Client: A lone tryptophan sits in a loop between a helix and a strand at this site, on a stress responsive A/B barrel domain protein from Planctomycetia.

The target sequence is: MKNRSRQITIAAALFAAFVVAIQYSDRPHAEEKESGSMIVHDVYFTLKDDSAQEQQRLVDACKKYLQDHPGVVFFAAGLRVPDFKREVNDQNFHVGLHVIFDSRKAHDDYQVAPKHLQFIEECKGNWDKVRVFDTVAEK

The starting 65-residue minibinder is: VYHFHNSEDFYKRARQLLKRAQKALKKAKKAGKQKTKEYKILKKFIKALKNPDPKNKEYFFLLYI

Predicted starting complex, target first:
């Protein structure tokens, strides 16, 4: 009987199962896209003081704090387009923030980045409503 | 006024961010950045995440924006 051959085969099977379990467990969800999937992070702000000056102040803060994070491949911040008033155009926001990350990791790192935390601390006092839409974008 | 309808999701999110923030703090410490403003902000964030409060609007901003 070749016990060494069986032990090697069993170890290989356990290693393969362990590798699969690590991949499955180390990712937040089994159905999540591979590391090549992008995350689209869309944020819509309604302000307590909705003056033009305060709207522009928030846009400027978005640019100051948020655009230079690792893995950001697209960044835009700006005002709601004032003359886009079709029935499907939501009118209930003042400022849009749009960030595309090249990976889930880049998004998660952004969430805890000091500049992101500074942005929240500086700006949150004037936020009335904030809506966030996160999309897994297929490449 | 924000209300957290599912407090299980709130605490799960707080634990996820806490783990990631602690990893980031360790990396910054290894890089010799303990005296920076950024490091101090991250420590404050970690302290907040260790005692999360689902009834406090400020935690909504920290966890989800």
């Amino acid at each position: 009987m070749k016990n060494r051959s069986r032990q090697i085969t069993i170890a290989a099977a356990l290693f393969a199962a362990f590798v699969v379990a690590i991949q499955y467990s180390d990712r937040p969800h089994a159905e999540e896209k591979e590391s090549g999937s992008m995350i689209v992070h869309d944020v819509y702000f309604t302000l307590k003081d909705d003056s033009a000056q305060e709207q522009q102040r928030l846009v400027d803060a978005c640019k100051k704090y948020l655009q230079d994070h690792p893995g950001v491949v697209f960044f835009a911040a700006g005002l709601r387009v004032p003359d886009f008033k079709r029935e499907v155009n939501d009118q209930n926001f003042h400022v849009g923030l749009h960030v595309i990350f090249d990976s889930r990791k880049a998004h998660d790192d952004y969430q805890v980045a000091p500049k992101h935390l500074q942005f929240i601390e500086e700006c949150k006092g004037n936020w009335d409503k904030v809506r966030v839409f996160d999309t897994v974008a297929e490449k | 006024v924000y209300h957290f309808h599912n407090s299980e999701d709130f605490y799960k999110r707080a634990r996820q961010l806490l783990k990631r923030a602690q990893k980031a703090l360790k990396k910054a410490k290894k890089a010799g950045k303990q005296k920076t403003k950024e490091y101090k902000i991250l420590k404050k964030f970690i302290k907040a995440l260790k005692n999360p409060d689902p009834k406090n609007k400020e935690y909504f901003f920290l966890l989800y924006i």

Consultant: That tryptophan is the target's Trp127. Every structure and binding outcome here is computed, not measured.

Client: Trial 1 swaps the binder's tyrosine 2 to alanine, arginine 20 to valine and leucine 63 to proline. Is predicted binding worse or better?

Consultant: Worse, with no reliable pose. Originally, Tyr2 rests on the target's Lys129 and Arg20 forms salt bridges with its Asp108 and Asp109. Proline may also disrupt the binder's third helix, but the swaps can't be judged separately.

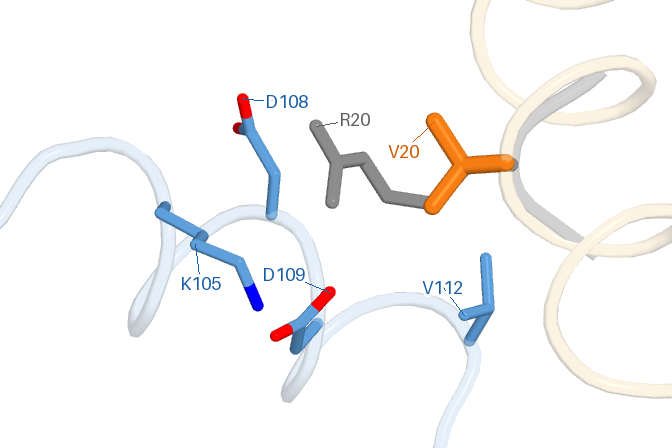
Arginine 20 to valine, overlaid on the earlier pose near target Asp108 and Asp109, with the old side chain gray, the new orange and the target's residues blue. Only one of the repeated predictions is pictured each time, with dashes for its possible hydrogen bonds; a bond that most other predictions lack is treated as absent in the text.

Client: Does phenylalanine 60 to leucine retain, exceed or fall short of the running best's predicted binding?

Consultant: It falls short, and its placement is uncertain. Phe60 only grazes the target's Val130, so contacts explain little; the ring may support the binder's own fold.

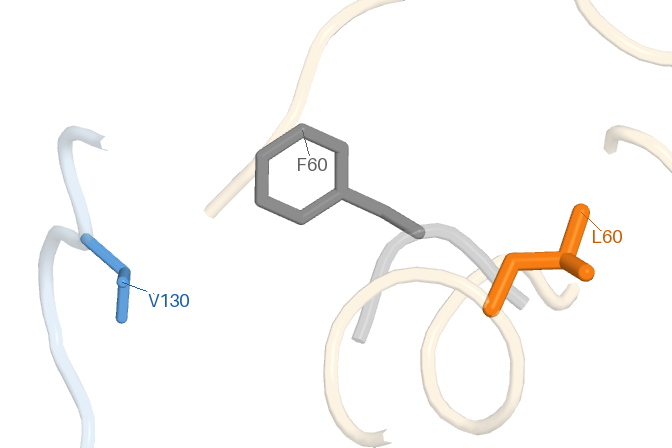
Phenylalanine 60 to leucine, overlaid on the earlier pose beside target Val130.

Client: Does leucine 42 to tyrosine gain or lose predicted affinity?

Consultant: It loses affinity and has no dependable pose. From the second helix, Leu42 brushes the target's Val112 and Leu117, where a large ring may not fit.

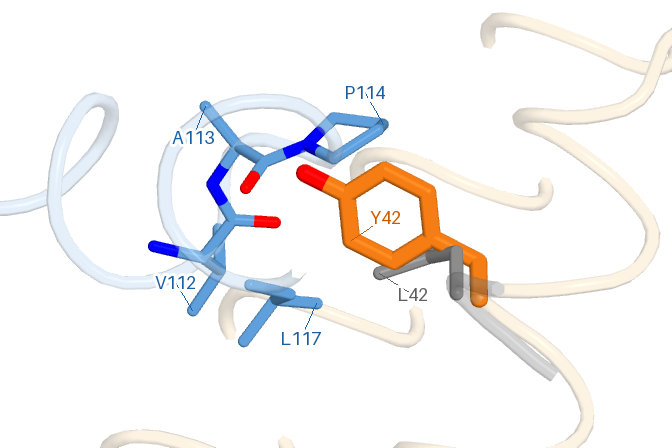
Leucine 42 to tyrosine, overlaid on the earlier pose near target Val112 and Leu117.

Client: True or false: with leucine 17 to asparagine, glutamate 58 to arginine and leucine 63 to glutamate, modelled binding is less tight.

Consultant: True, and no convincing complex emerges. Leu17 lies against the target's Gln111, and Glu58 pairs with its Lys124. Arginine would put like charges together, one possible cause among these swaps.

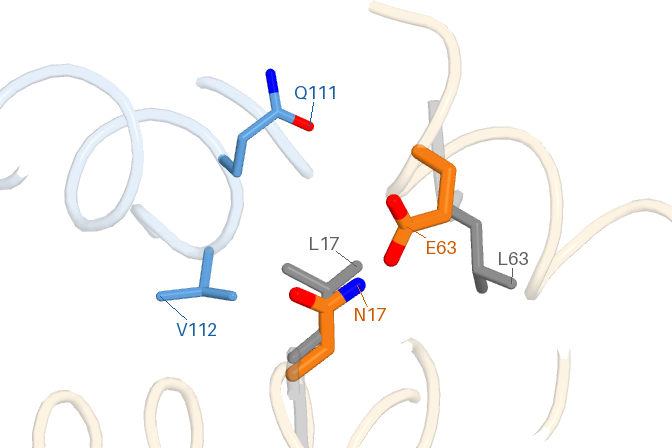
Leucine 17 to asparagine and leucine 63 to glutamate, with target Gln111 and Val112.

Client: Characterise the predicted outcome of phenylalanine 45 to leucine with lysine 57 to glutamate.

Consultant: Impaired binding, with no settled pose. The binder's Phe45 covers the target's Val112 and Leu117, while Lys57 skims its Trp127 and Asp128. Glutamate might repel that aspartate, though neither swap is isolated.

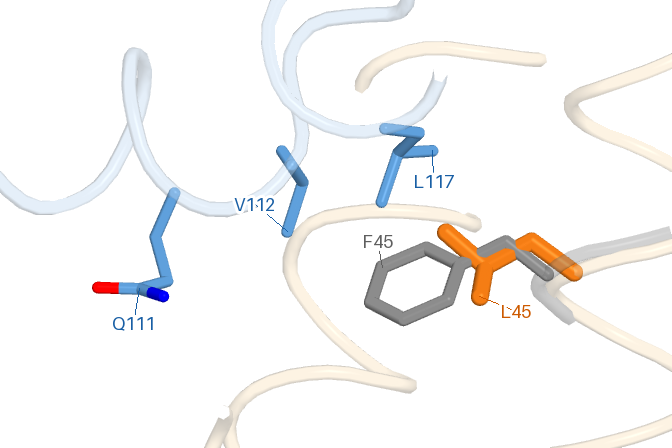
Phenylalanine 45 to leucine, overlaid on the earlier pose near target Val112 and Leu117.

Client: If the binder carried arginine 13 to histidine, arginine 20 to lysine and glutamate 38 to methionine, would predicted binding strengthen?

Consultant: No, it would weaken, leaving the docking unclear. Arg13 lightly touches the target's His107 and Gln111, and Glu38 meets its Pro114. Keeping a positive charge at 20 isn't enough in this combination.

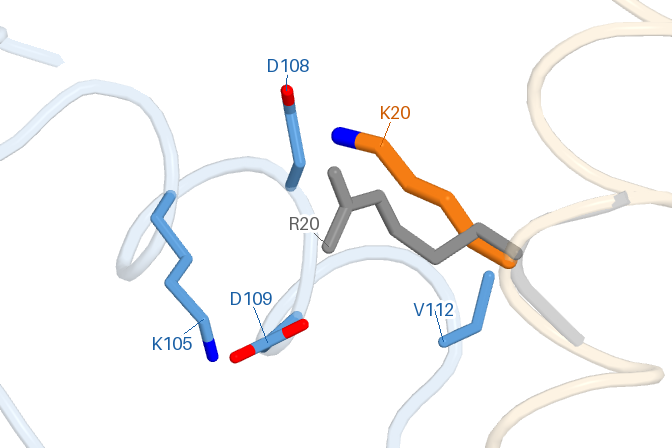
Arginine 20 to lysine, overlaid on the earlier pose near target Asp108 and Asp109.

Client: Is modelled binding worse or better with arginine 20 to tyrosine alone?

Consultant: Worse, again without a trustworthy pose. Tyrosine can't form salt bridges with the target's Asp108 and Asp109. That loss may matter in this design, or the ring may simply fit badly.

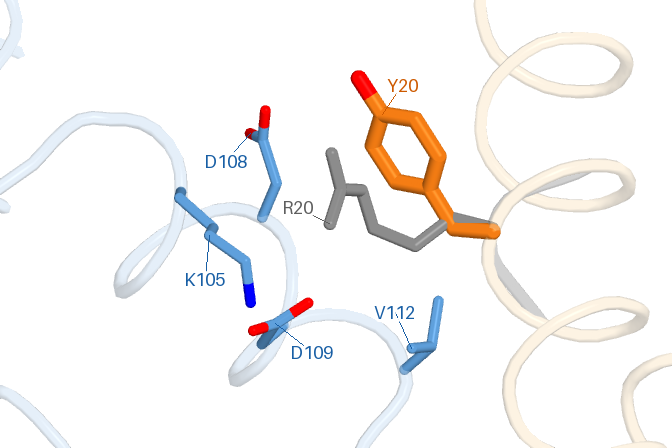
Arginine 20 to tyrosine, overlaid on the earlier pose near target Asp108 and Asp109.

Client: Take glutamate 58 to asparagine, phenylalanine 61 to glutamine and leucine 62 to alanine. How does predicted binding compare?

Consultant: It falls short, with no clear placement, so the start remains the running best. The swaps remove the charge paired with the target's Lys124, the ring against its Trp127 and Val130, and a leucine near its Leu117 and Ile120. Any could matter.

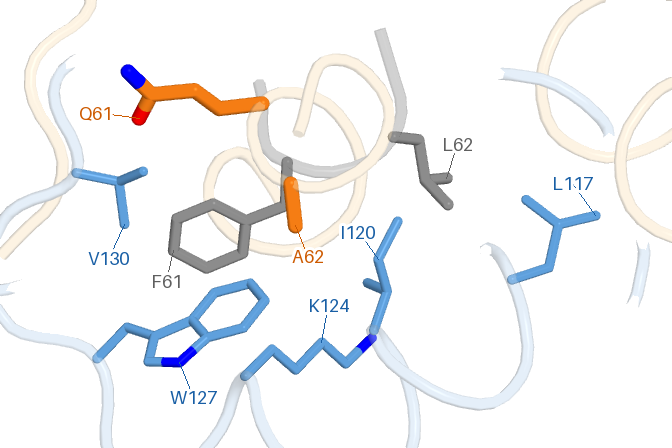
Phenylalanine 61 to glutamine and leucine 62 to alanine, with target Leu117, Ile120, Lys124, Trp127 and Val130.

Client: Does alanine 24 to lysine gain or lose modelled affinity?

Consultant: It gains, becoming the running best. Ala24, in the first helix, has no steady target contact; lysine just reaches the target's Val112, Ala113 and Pro114. The pose shifts too, and such light contacts hardly explain the gain.

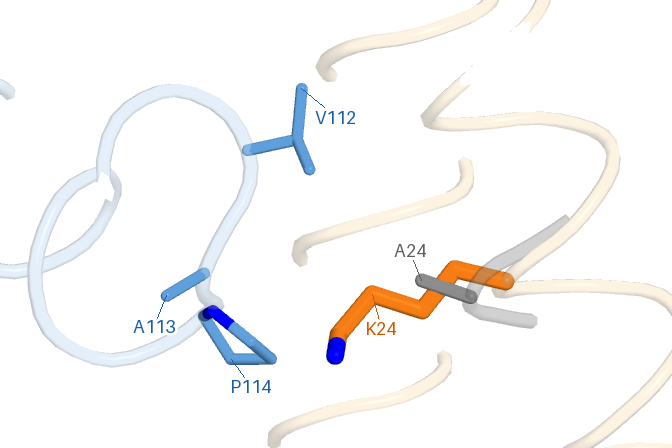
Alanine 24 to lysine, with target Val112, Ala113 and Pro114.

Client: True or false: adding glutamate 38 to aspartate and isoleucine 65 to valine loosens predicted binding.

Consultant: False; it tightens, and both carry forward. The pose moves again, with Asp38 still on the target's Pro114. Terminal Val65 keeps the backbone hydrogen bond to the target's His41, loses those to Gln111 and His116, and adds the target's Phe45 to its contacts with Trp127 and Val130. Shorter side chains may seat better, but the credit can't be divided.

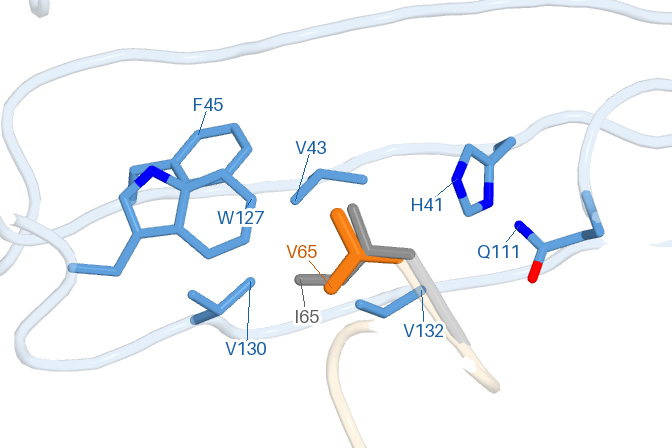
Isoleucine 65 to valine, with target His41, Phe45, Trp127 and Val130.

Client: What is the computed outcome of phenylalanine 61 to tyrosine?

Consultant: Improved binding, so tyrosine stays. The ring keeps the target's Lys124, Trp127 and Val130 and adds Ile120, although Val65 loses Trp127. Tyrosine presumably fills this mostly hydrophobic patch more fully; no hydrogen bond appears for its hydroxyl.

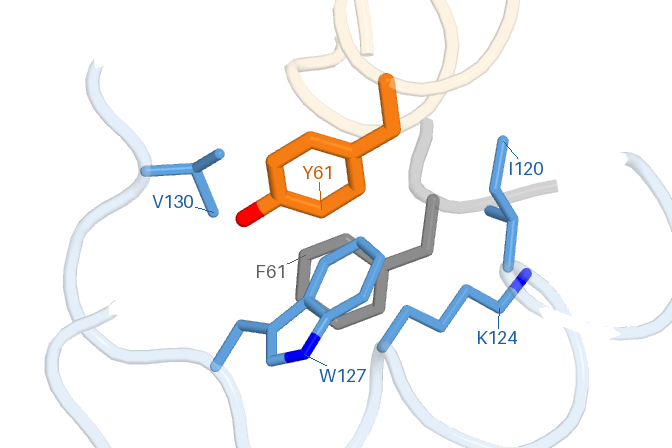
Phenylalanine 61 to tyrosine, with target Ile120, Lys124, Trp127 and Val130.

Client: Would leucine 42 to valine with phenylalanine 45 to leucine strengthen predicted binding?

Consultant: No, it would stay about the same, and the running best stands. Val42 meets the target's Pro114, while Leu45 keeps Val112 but loses Leu117, which the binder's Lys44 picks up. Backbone hydrogen bonds also rearrange, and the changes seem to balance.

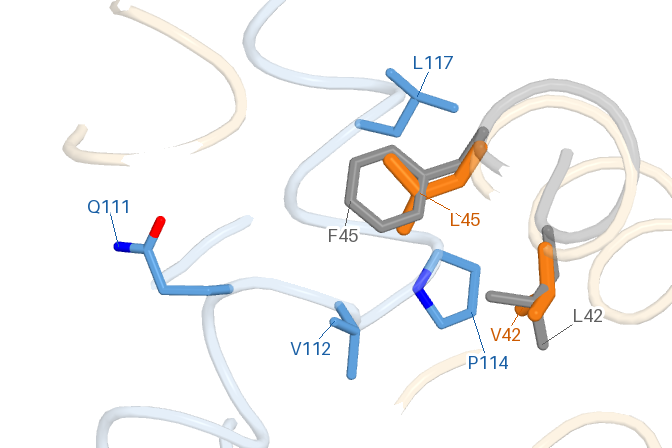
Phenylalanine 45 to leucine and leucine 42 to valine, with target Val112, Pro114 and Leu117.

Client: Is predicted binding worse or better with tyrosine 2 to glutamine, arginine 20 to isoleucine and phenylalanine 45 to leucine?

Consultant: Better, and all three carry forward. Tyr2 has no steady contact by now, whereas Gln2 lies against the target's Lys129 and Val130, hydrogen-bonding to the latter's backbone. Leu45 again holds Val112.

Ile20 still touches the target's Asp108 but gives up both salt bridges and arginine's closeness to the like-charged Lys105. The binder's Lys24 now pairs with Asp109, though it too nears Lys105. That handover may be why arginine is dispensable here, but no single swap earns the credit.

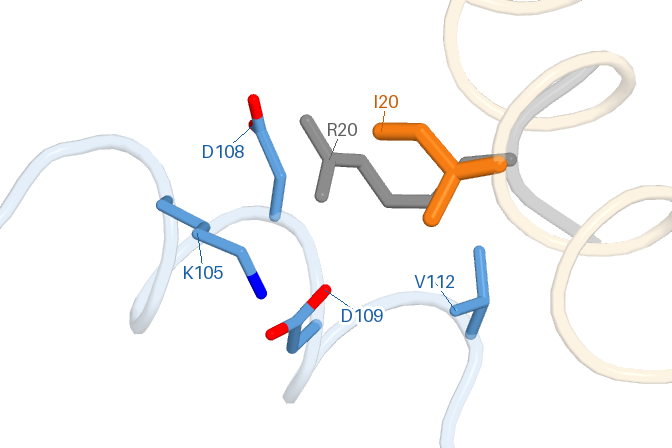
Arginine 20 to isoleucine, with target Lys105, Asp108, Asp109 and Val112.

Client: Does lysine 27 to alanine with lysine 37 to glutamate retain, exceed or fall short of the running best's modelled binding?

Consultant: It roughly retains it, and neither is kept. Position 27 has no steady target contact either way, and Glu37 loses only a glancing touch on the target's Gln118.

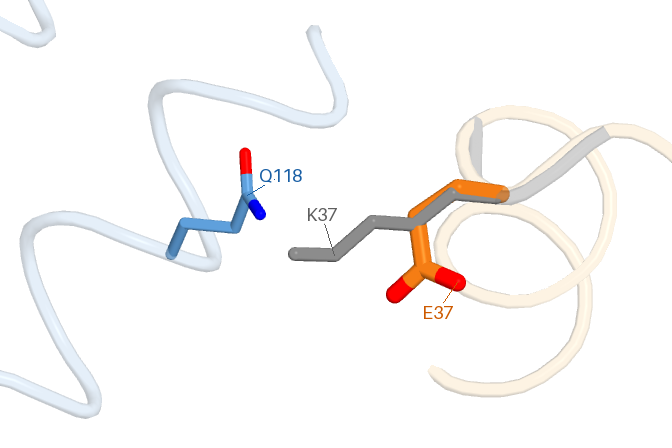
Lysine 37 to glutamate, with target Gln118.

Client: Do histidine 3 to lysine, leucine 42 to valine and lysine 44 to aspartate gain or lose predicted affinity?

Consultant: Neither; it is about unchanged, so they are dropped. Position 3 makes no steady contact, and Asp44 loses the salt bridge to the target's Glu121. Val42 reaches the target's Pro114 and Leu45 gains its Leu117, perhaps compensating.

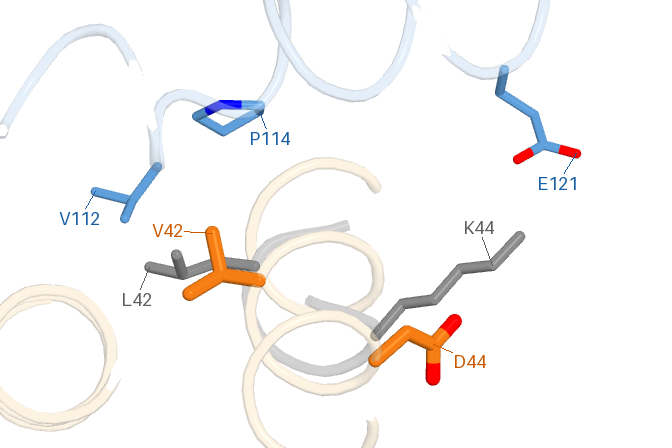
Leucine 42 to valine and lysine 44 to aspartate, with target Val112, Pro114 and Glu121.

Client: True or false: lysine 26 to arginine with lysine 55 to aspartate weakens computed binding.

Consultant: False; it is roughly equal, and the running best stands. Neither position holds the target before or after. Gln2 loses its contacts, suggesting they aren't essential.

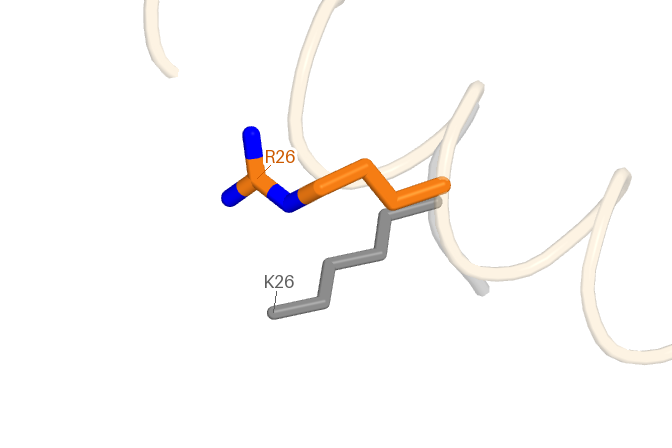
Lysine 26 to arginine, with no target residue close enough to draw.

Client: Which design is best overall?

Consultant: The one from trial 13, carrying Gln2, Ile20, Lys24, Asp38, Leu45, Tyr61 and Val65. Its predicted binding is far better than the start's, and its interface is modelled with confidence.

Its sequence is: VQHFHNSEDFYKRARQLLKIAQKKLKKAKKAGKQKTKDYKILKKLIKALKNPDPKNKEYFYLLYV

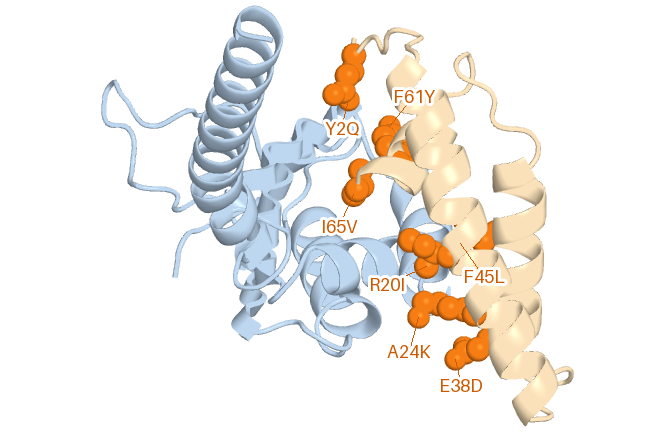
The whole final complex, with the target pale blue, the binder pale orange and side chains that differ from the start as orange spheres.

Client: What does this target want from a binder?

Consultant: The predictions favor an aromatic at binder position 61, tyrosine over phenylalanine, against the target's Ile120, Lys124, Trp127 and Val130. Nearby, a small hydrophobic residue at 65 meets the target's Phe45 and Val130, with its backbone bonded to His41, Tyr110 and Gln111. The binder's Leu17, Ala21, Ile41 and Leu45 give nonpolar cover along the target's Val112, Pro114 and Leu117.

Around these, the favored design pairs opposite charges: binder Arg13 with target Asp108, Lys24 with Asp109 and Glu58 with Lys124. Binder positions 26, 27, 37 and 55 look tolerant. Avoid tyrosine at 20 or 42 and leucine at 60, each unfavorable alone in the starting design. Be wary of proline in the third helix or losing the acid at 58, though those appear only alongside other swaps.